# Tuning an antibody against an Arc-like DNA binding domain-containing protein

The target is an Arc-like DNA binding domain-containing protein: MNRKKIIATVKSQEEEKVPFSLKLPASLKEDIQSLAEKESVSMNSLIVVTLQSLINDDCGNELNKTKSFLVDYRDYLYHQLTGFYPTDPDEAIMKDTMKSKINALNSLLEDDK

The starting antibody Fv has a heavy chain (HC) and a light chain (LC), each numbered sequentially: VH: EVQLVESGGGLVQPGGSLRLSCAASGLTLRYNNMRWVRQAPGKGLEWVSLIYGSGYIEYADSVKGRFIISRHNSKNILYLQMNSLRAEDTAVYFCARDYYIHGLDVWGQGTAVTVSA VL: DIQLTQSPSFLSASVGDRVTITCRASQGVSNELAWYQQKPGRAPKLLIYAANTLQSGVPSRFSGSGSGTVFTLTISSLQPEDFATYYCQQYYYEPITFGQGTKLEIK

Structure prediction before any mutation:
Amino acid sequence: MNRKKIIATVKSQEEEKVPFSLKLPASLKEDIQSLAEKESVSMNSLIVVTLQSLINDDCGNELNKTKSFLVDYRDYLYHQLTGFYPTDPDEAIMKDTMKSKINALNSLLEDDK
Amino acid sequence: EVQLVESGGGLVQPGGSLRLSCAASGLTLRYNNMRWVRQAPGKGLEWVSLIYGSGYIEYADSVKGRFIISRHNSKNILYLQMNSLRAEDTAVYFCARDYYIHGLDVWGQGTAVTVSA
Amino acid sequence: DIQLTQSPSFLSASVGDRVTITCRASQGVSNELAWYQQKPGRAPKLLIYAANTLQSGVPSRFSGSGSGTVFTLTISSLQPEDFATYYCQQYYYEPITFGQGTKLEIK
């Protein structure tokens, strides 16, 4: 999640709120209060926007959607290769192309170190 | 570093159940194809199950209907639920990443399962 | 299912020897064959993938060759730490299958 985007969204509140009770670990409550004070927003607004961002996944959802697409495409290519036995040079090139794409997709999906 | 650590093995009677865990670090299970591979005492390696990053699942015929592979994405833990265990399921169970062109490139240390009356 | 047959099943050799292990597939598997080293009580370790490509961190004395149905793993100068069991594995067909293993003993 992008903290800077969350703070900007809090400052543009639009919808009527309804009551809800939440119990937090003491250290988490203190951390949220400190952040809210530092950024000049209410603790309640910070929680609401963070939960809305999680539901909408504005920062992580697009990355997760992209990675999910890359995973699905790689697995599709892998399934296409299962049982694919080239009979001529064009089919051999096609298989090599799919293998190269799988290799590139694995590289793109590798976690940072 | 990339690391896989299996746990949950033990002694169980025939017909019993066990759940194996494989905790992953340095790789994200949601983005990787993962396999369970087993090795009976003094024997070679045998594939057991595969879960694709996409969530698609395959099983060896010998375990189909008895074993259930799954994963918890946020905890980054792979599971193998083993039900209706038989003596022939006795083995060390490894989890491994299937990196296709690059083979099974990361393996856990294994966890031992003994099925005995 | 593709059967992989390794030869020899047991090999005894001296430090410094050149050793060769053969893997034969019941059907052609192109170059989609890997080699693993397993020491007693340990997990397998990938040595070679795509028949002839050395995995990162594997000593250069290990090499692979072959395609189709016959593959070889060669250790050019055997070291004491090479005492292990070696497995070939094909990933051309599902299910993936392993050879029965070759136990290498150091004289």

All structures and outcomes here are computer predictions, not laboratory measurements.

## The HC loops and the helix around target Tyr78

Round 1 combines HC Y31F and HC Y100R. HC Tyr31 rests against target Lys67, Val71 and Leu109, and its backbone hydrogen-bonds to Arg74. HC Tyr100 sits among target Tyr78, Leu81, Lys99 and Ile102.

Predicted affinity is far lower, and no reliable binding arrangement emerges, so the starting design remains the parent sequence. Arginine is the likelier culprit, since it brings a positive charge into a largely hydrophobic patch beside a lysine, but the two mutations cannot be separated.

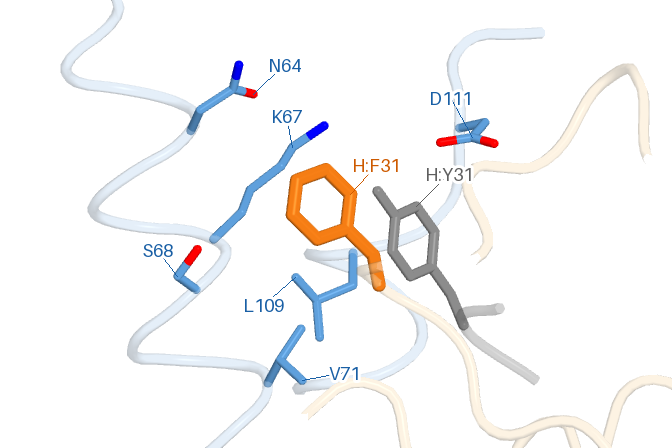
HC Y31F near target Lys67, Val71 and Leu109, with the old side chain in gray, the new one in orange and target residues in blue. In every panel, a dashed line is a polar contact in that particular model; some don't hold up in repeat predictions, and the text doesn't count them.

Round 2 tries HC G53E and HC R97L. HC Gly53, in CDR-H2, grazes target Val71, Arg74 and Asp75, while HC Arg97, in CDR-H3, forms a salt bridge with target Glu110.

The pair is dropped, with much lower predicted affinity and no trustworthy complex to inspect. Leucine cannot keep the salt bridge, and glutamate probably crowds the helix while placing a negative charge near target Asp75.

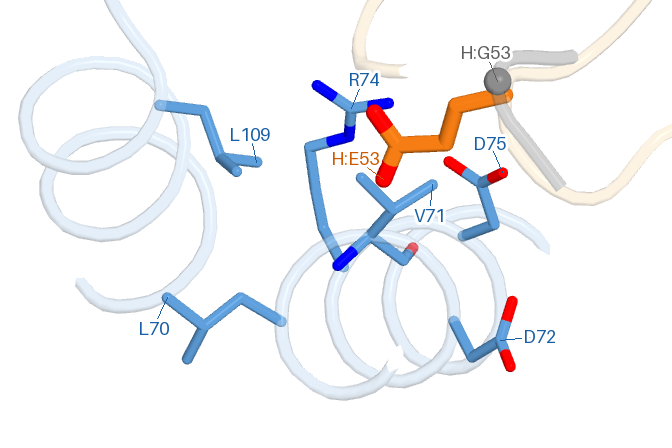
HC G53E, overlaid on the parent's pose, beside target Val71, Arg74 and Asp75.

Round 3 introduces two lysines, HC Y52K and LC E94K. HC Tyr52 lies across target Asp75, Tyr78 and His79, and LC Glu94 hydrogen-bonds to that same Tyr78.

Again predicted affinity is far lower, and the parent sequence stands. The antibody's placement is too uncertain to show new contacts. A flexible lysine may be a poor substitute for a flat ring, even near an aspartate, and the LC charge reversal removes a hydrogen-bond acceptor.

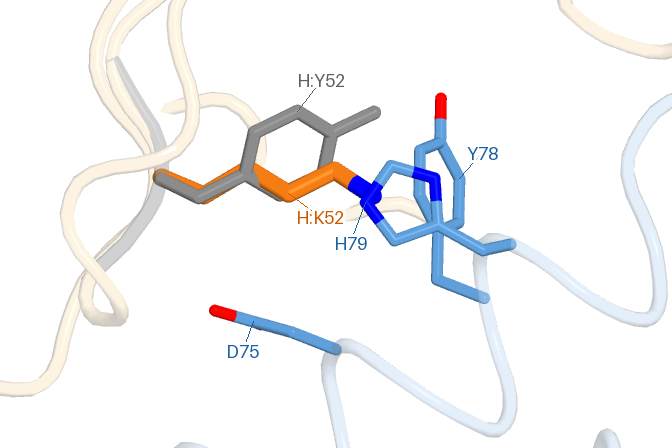
HC Y52K, overlaid on the parent's pose, with target Asp75, Tyr78 and His79.

Round 4 pairs HC Y100L with LC S30D. HC Tyr100 occupies the patch formed by target Tyr78, Leu81, Lys99 and Ile102, whereas LC Ser30, in CDR-L1, has no consistent partner.

Predicted affinity is higher, and both mutations enter the parent sequence. HC Leu100 settles against target Arg74, Tyr78 and Ile102. LC Asp30 leans on target Tyr85 and forms a salt bridge with Lys95. Nearby contacts rearrange too, with HC Asn33 gaining a hydrogen bond to target Asp75 and HC Tyr52 leaving target Tyr78. The gain could come from the new charge pair, the more compact hydrophobic side chain, or both.

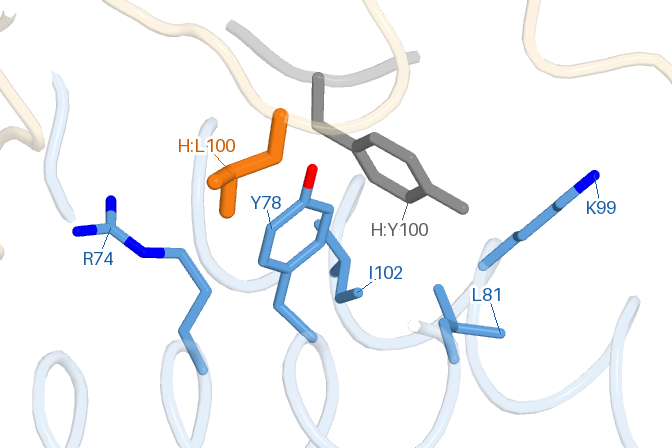
HC Y100L among target Arg74, Tyr78, Leu81, Lys99 and Ile102.

Round 5 makes HC Y31F and HC L100F. HC Tyr31 now hydrogen-bonds to target Asn64 in addition to its earlier contacts, and HC Leu100 touches target Arg74, Tyr78 and Ile102.

This variant has lower predicted affinity and is set aside. HC Phe31 loses target Asn64 and Leu109. HC Phe100 recovers the contacts that tyrosine once made, but the antibody shifts, and LC Asp30 comes away from target Tyr85. The missing hydroxyl at HC 31 and the return of a bulky ring at HC 100 are both plausible costs.

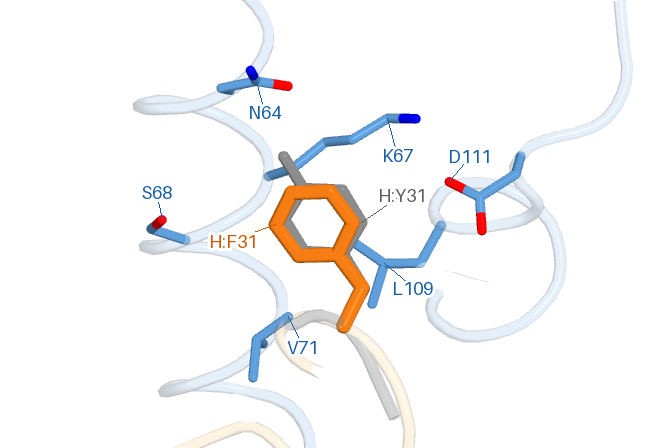
HC Y31F next to target Asn64, Lys67, Val71 and Leu109.

## The LC loops, target Tyr85 and the nearby lysines

Round 6 brings LC G28F and LC Y92E. LC Gly28 only brushes target Tyr85. LC Tyr92, in CDR-L3, covers the target loop of Gly83, Phe84 and Tyr85, hydrogen-bonding to the Gly83 backbone through its own backbone and its side chain.

The result is lower predicted affinity, so neither mutation is kept. LC Phe28 reaches target Tyr85, and LC Glu92 retains the backbone bond and pairs with target Lys95. However, LC 92 no longer covers the loop, LC Asp30 loses target Tyr85, and LC Glu32 loses target Lys95. The new contacts seem to displace existing ones while the aromatic packing at LC 92 is given up.

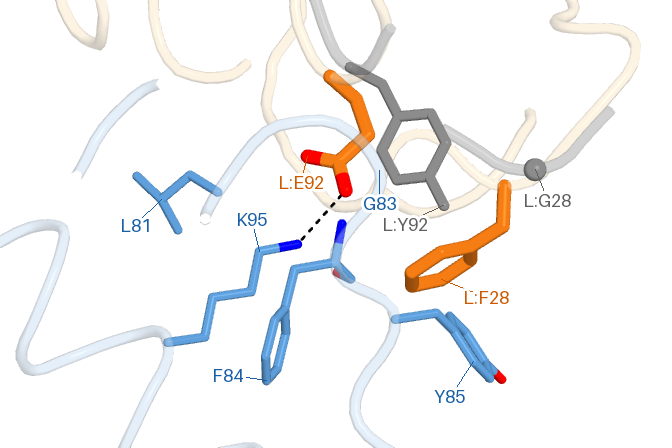
LC Y92E and LC G28F with target Gly83, Phe84, Tyr85 and Lys95.

In round 7 the mutations are LC N31D and LC Y92F. LC Asn31 hydrogen-bonds to target Lys99, and LC Tyr92 lies along the target loop as before.

Predicted affinity comes out higher, making this the parent sequence. LC Asp31 turns the link to target Lys99 into a salt bridge. LC Phe92 keeps the loop packing and the backbone bond to target Gly83, though the hydroxyl's bond is gone. Together with round 6, this suggests that the ring matters more than the hydroxyl, although neither mutation is tested alone.

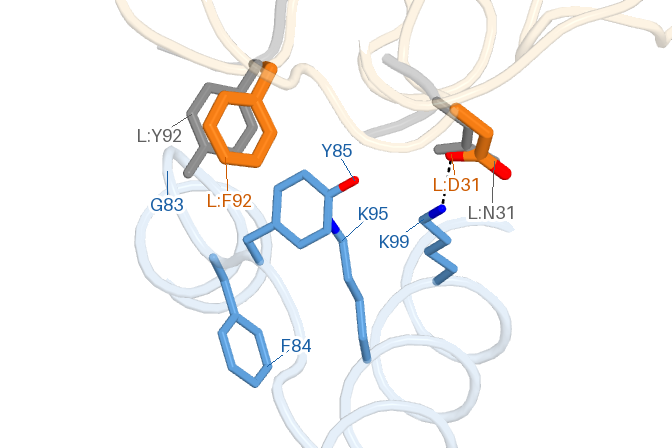
LC Y92F and LC N31D with target Gly83, Phe84, Tyr85 and Lys99.

## From target Arg74 across to Lys99

Round 8 substitutes two alanines, HC N33A and LC P95A. HC Asn33 hydrogen-bonds to target Arg74 and Asp75, while LC Pro95 makes no lasting contact.

The pair gives higher predicted affinity and is carried forward. HC Ala33 gives up those bonds and only skims target Arg74, and LC Ala95 stays off the target. Its neighbour, LC Glu94, gains a hydrogen bond to target His79 and contact with Thr82. Removing the proline may let CDR-L3 settle differently, but the mutated residues' own contacts do not explain the gain.

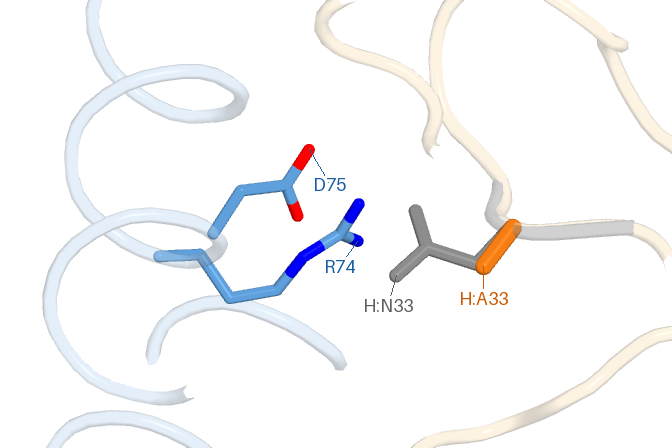
HC N33A beside target Arg74 and Asp75.

Round 9 tests HC E58L and LC E32D. HC Glu58 has no stable contact with the target, and LC Glu32 forms salt bridges with target Lys95 and Lys99.

Predicted affinity is about the same, and the parent sequence is retained. LC Asp32 still reaches the lysines, and HC Leu58 remains unengaged. At LC 32, charge appears to matter more than side-chain length.

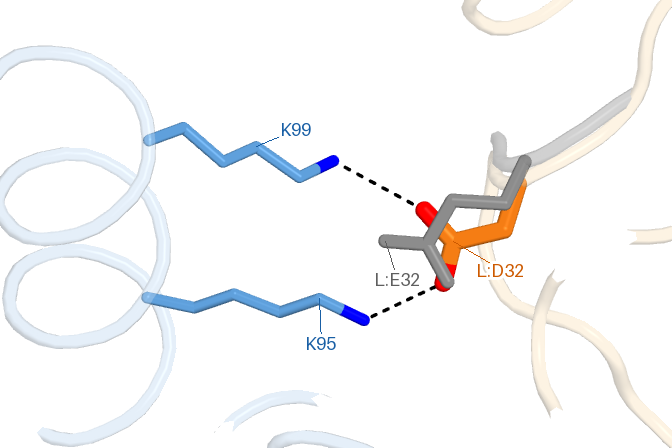
LC E32D with target Lys95 and Lys99.

Round 10 combines HC I101S and LC D31L. HC Ile101 nestles against target Tyr78, Lys99, Ile102 and Asn103, while LC Asp31 pairs with target Lys99.

There is little change in predicted affinity, and neither mutation is adopted. Both new side chains make only glancing contact. CDR-H3 rearranges its hydrogen bonds to target Asn106, and HC Tyr99 gains packing against target Glu110, which may offset the losses. The result also cautions against crediting round 7 to the LC Asp31 salt bridge alone.

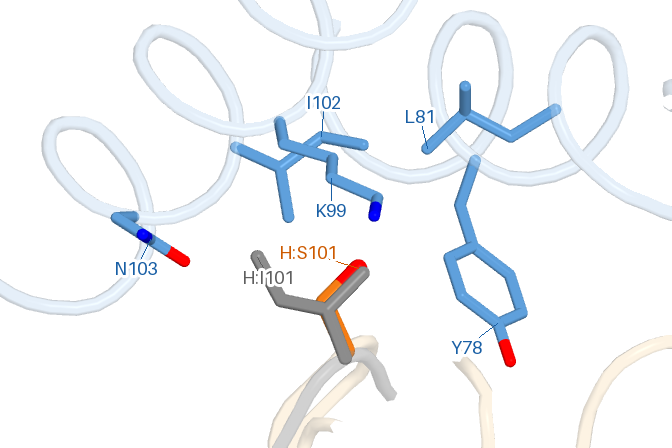
HC I101S among target Tyr78, Leu81, Lys99, Ile102 and Asn103.

## Around target Asn106 and His79

Round 11 alters CDR-H1 with HC G26N and HC N32R. HC Gly26 lightly touches target Asp111, and HC Asn32 just reaches target Arg74.

Predicted affinity holds roughly level, so the parent sequence stays. HC Asn26 finds no steady partner. HC Arg32 hydrogen-bonds to target Asn106 and the Leu109 backbone, packs against Leu109 and forms a salt bridge with Glu110. It also sits close to target Arg74, where repulsion may cancel the benefit.

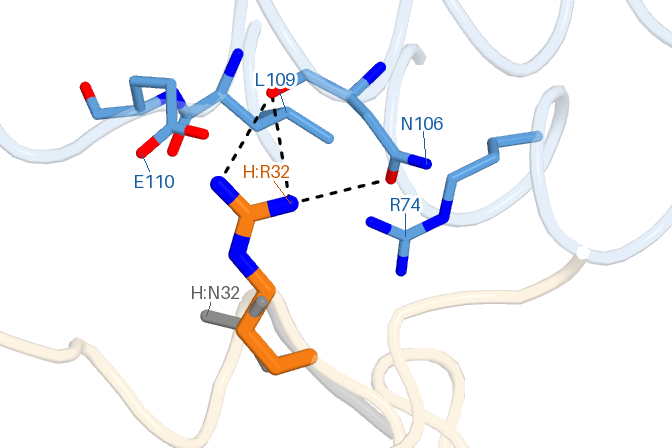
HC N32R with target Arg74, Asn106, Leu109 and Glu110.

Round 12 puts in two glutamines, HC Y56Q and HC I101Q. HC Tyr56 leans on target His79, and HC Ile101 contacts target Tyr78, Lys99, Ile102 and Asn103.

With predicted affinity essentially unchanged, the variant is not kept. The glutamines preserve most of the packing and add hydrogen bonds, from HC Gln56 to target His79 and from HC Gln101 to target Asn103 and the Lys99 backbone. Such bonds may only repay the cost of taking polar groups out of water.

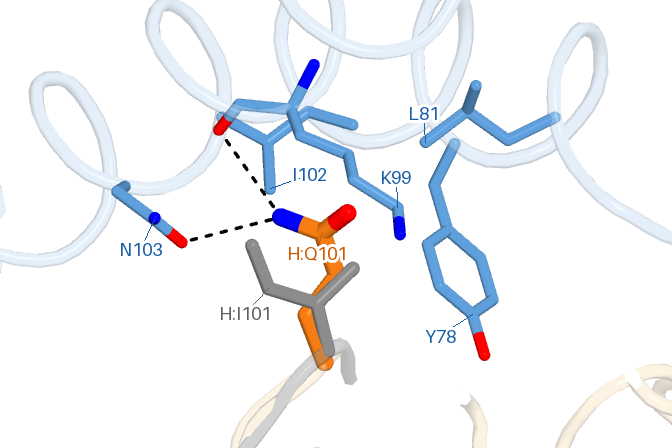
HC I101Q near target Tyr78, Lys99, Ile102 and Asn103.

Round 13 tries HC Y56N and LC Y91E. HC Tyr56 rests on target His79, while LC Tyr91 has only marginal contact with target Tyr78.

Predicted affinity hardly moves, leaving the parent sequence in place. Both HC Asn56 and HC Tyr52 lose their hold on target His79, LC Glu91 remains marginal, and the HC Leu100 backbone gains a bond to target Asn106. Packing on His79 therefore looks dispensable, or at least replaceable.

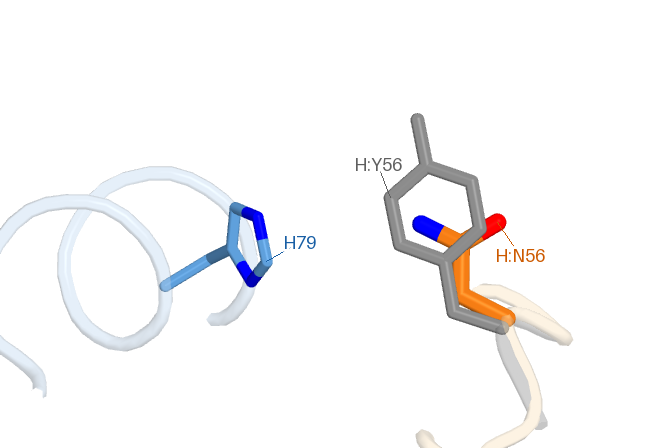
HC Y56N beside target His79.

## The surface around target Val71

Round 14 makes HC Y31W and HC N32G. HC Tyr31 spans target Lys67, Val71 and Leu109 and hydrogen-bonds to Asn64 and, through its backbone, Arg74. HC Asn32 grazes that arginine.

The variant roughly matches the parent sequence in predicted affinity and does not replace it. HC Trp31 covers the same surface, trading the bond to target Asn64 for packing, and HC Gly32 remains peripheral. Another large aromatic side chain can apparently do the same job.

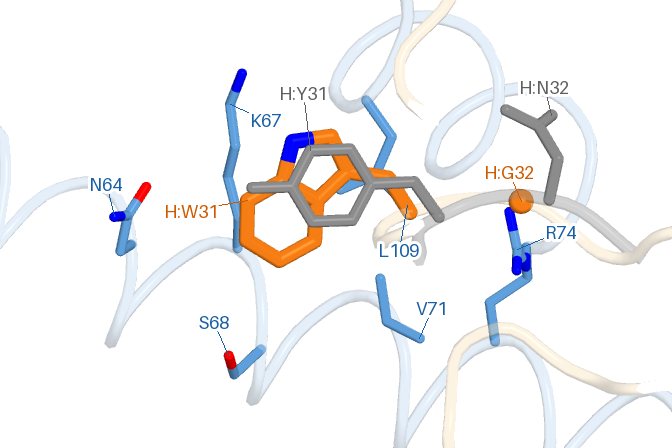
HC Y31W and HC N32G with target Asn64, Lys67, Val71, Arg74 and Leu109.

Round 15 pairs HC Y31T with HC G53L. HC Tyr31 covers the surface around target Val71, and the backbone of HC Gly53 hydrogen-bonds to target Asp75.

Predicted affinity is far lower, with no dependable binding geometry, and the pair is discarded. Threonine is probably too small to replace the ring, and leucine may not fit where glycine approaches the helix. Round 2 also fits a lack of room at HC 53, though each variant carries a second mutation.

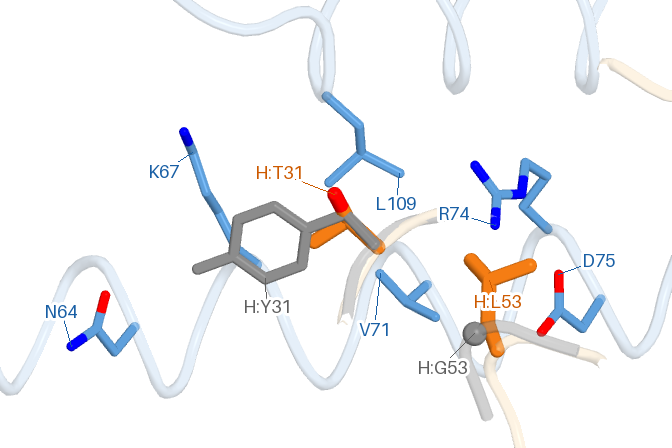
HC Y31T and HC G53L, overlaid on the parent's pose, near target Lys67, Val71, Arg74 and Asp75.

## The whole interface

The best design comes from round 8 and carries HC N33A and Y100L with LC S30D, N31D, Y92F and P95A. Its predicted affinity is far higher than the starting design's, and its interface is modelled with confidence.

Its sequence is: VH: EVQLVESGGGLVQPGGSLRLSCAASGLTLRYNAMRWVRQAPGKGLEWVSLIYGSGYIEYADSVKGRFIISRHNSKNILYLQMNSLRAEDTAVYFCARDYLIHGLDVWGQGTAVTVSA VL: DIQLTQSPSFLSASVGDRVTITCRASQGVDDELAWYQQKPGRAPKLLIYAANTLQSGVPSRFSGSGSGTVFTLTISSLQPEDFATYYCQQYFYEAITFGQGTKLEIK

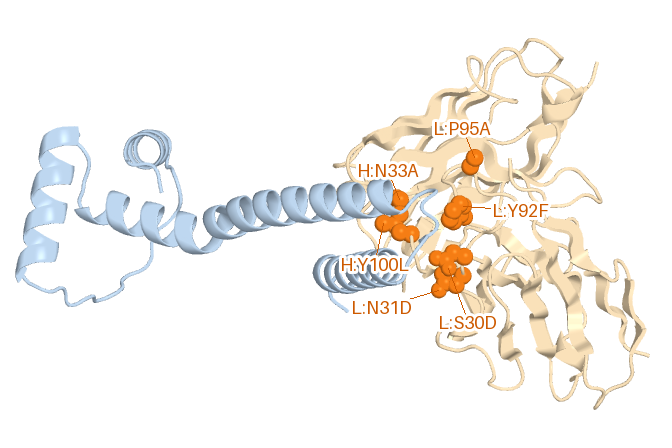
The final complex, with the target in pale blue, the antibody in pale orange and side chains that differ from the start as orange spheres.

On the HC, the predictions favor tyrosine or tryptophan at 31 over target Val71 and Leu109, and Tyr52, Gly53 and Ser54 close against target Asp75. They also favor leucine at HC 100 beside target Tyr78, and keeping HC Arg97 opposite target Glu110. On the LC, they favor acidic side chains at 30 to 32 facing target Lys95 and Lys99, and an aromatic ring at 92 on the target's Gly83 to Tyr85 loop. Alanines at HC 33 and LC 95 are favored as a pair, while HC 32, 56 and 101 tolerate varied side chains.

Because mutations come in pairs, the warnings are inferences. The predictions argue against bulk at HC 53, a small residue at HC 31, losing the ring at LC 92, and positive charge around target Tyr78 from HC 52, HC 100 or LC 94.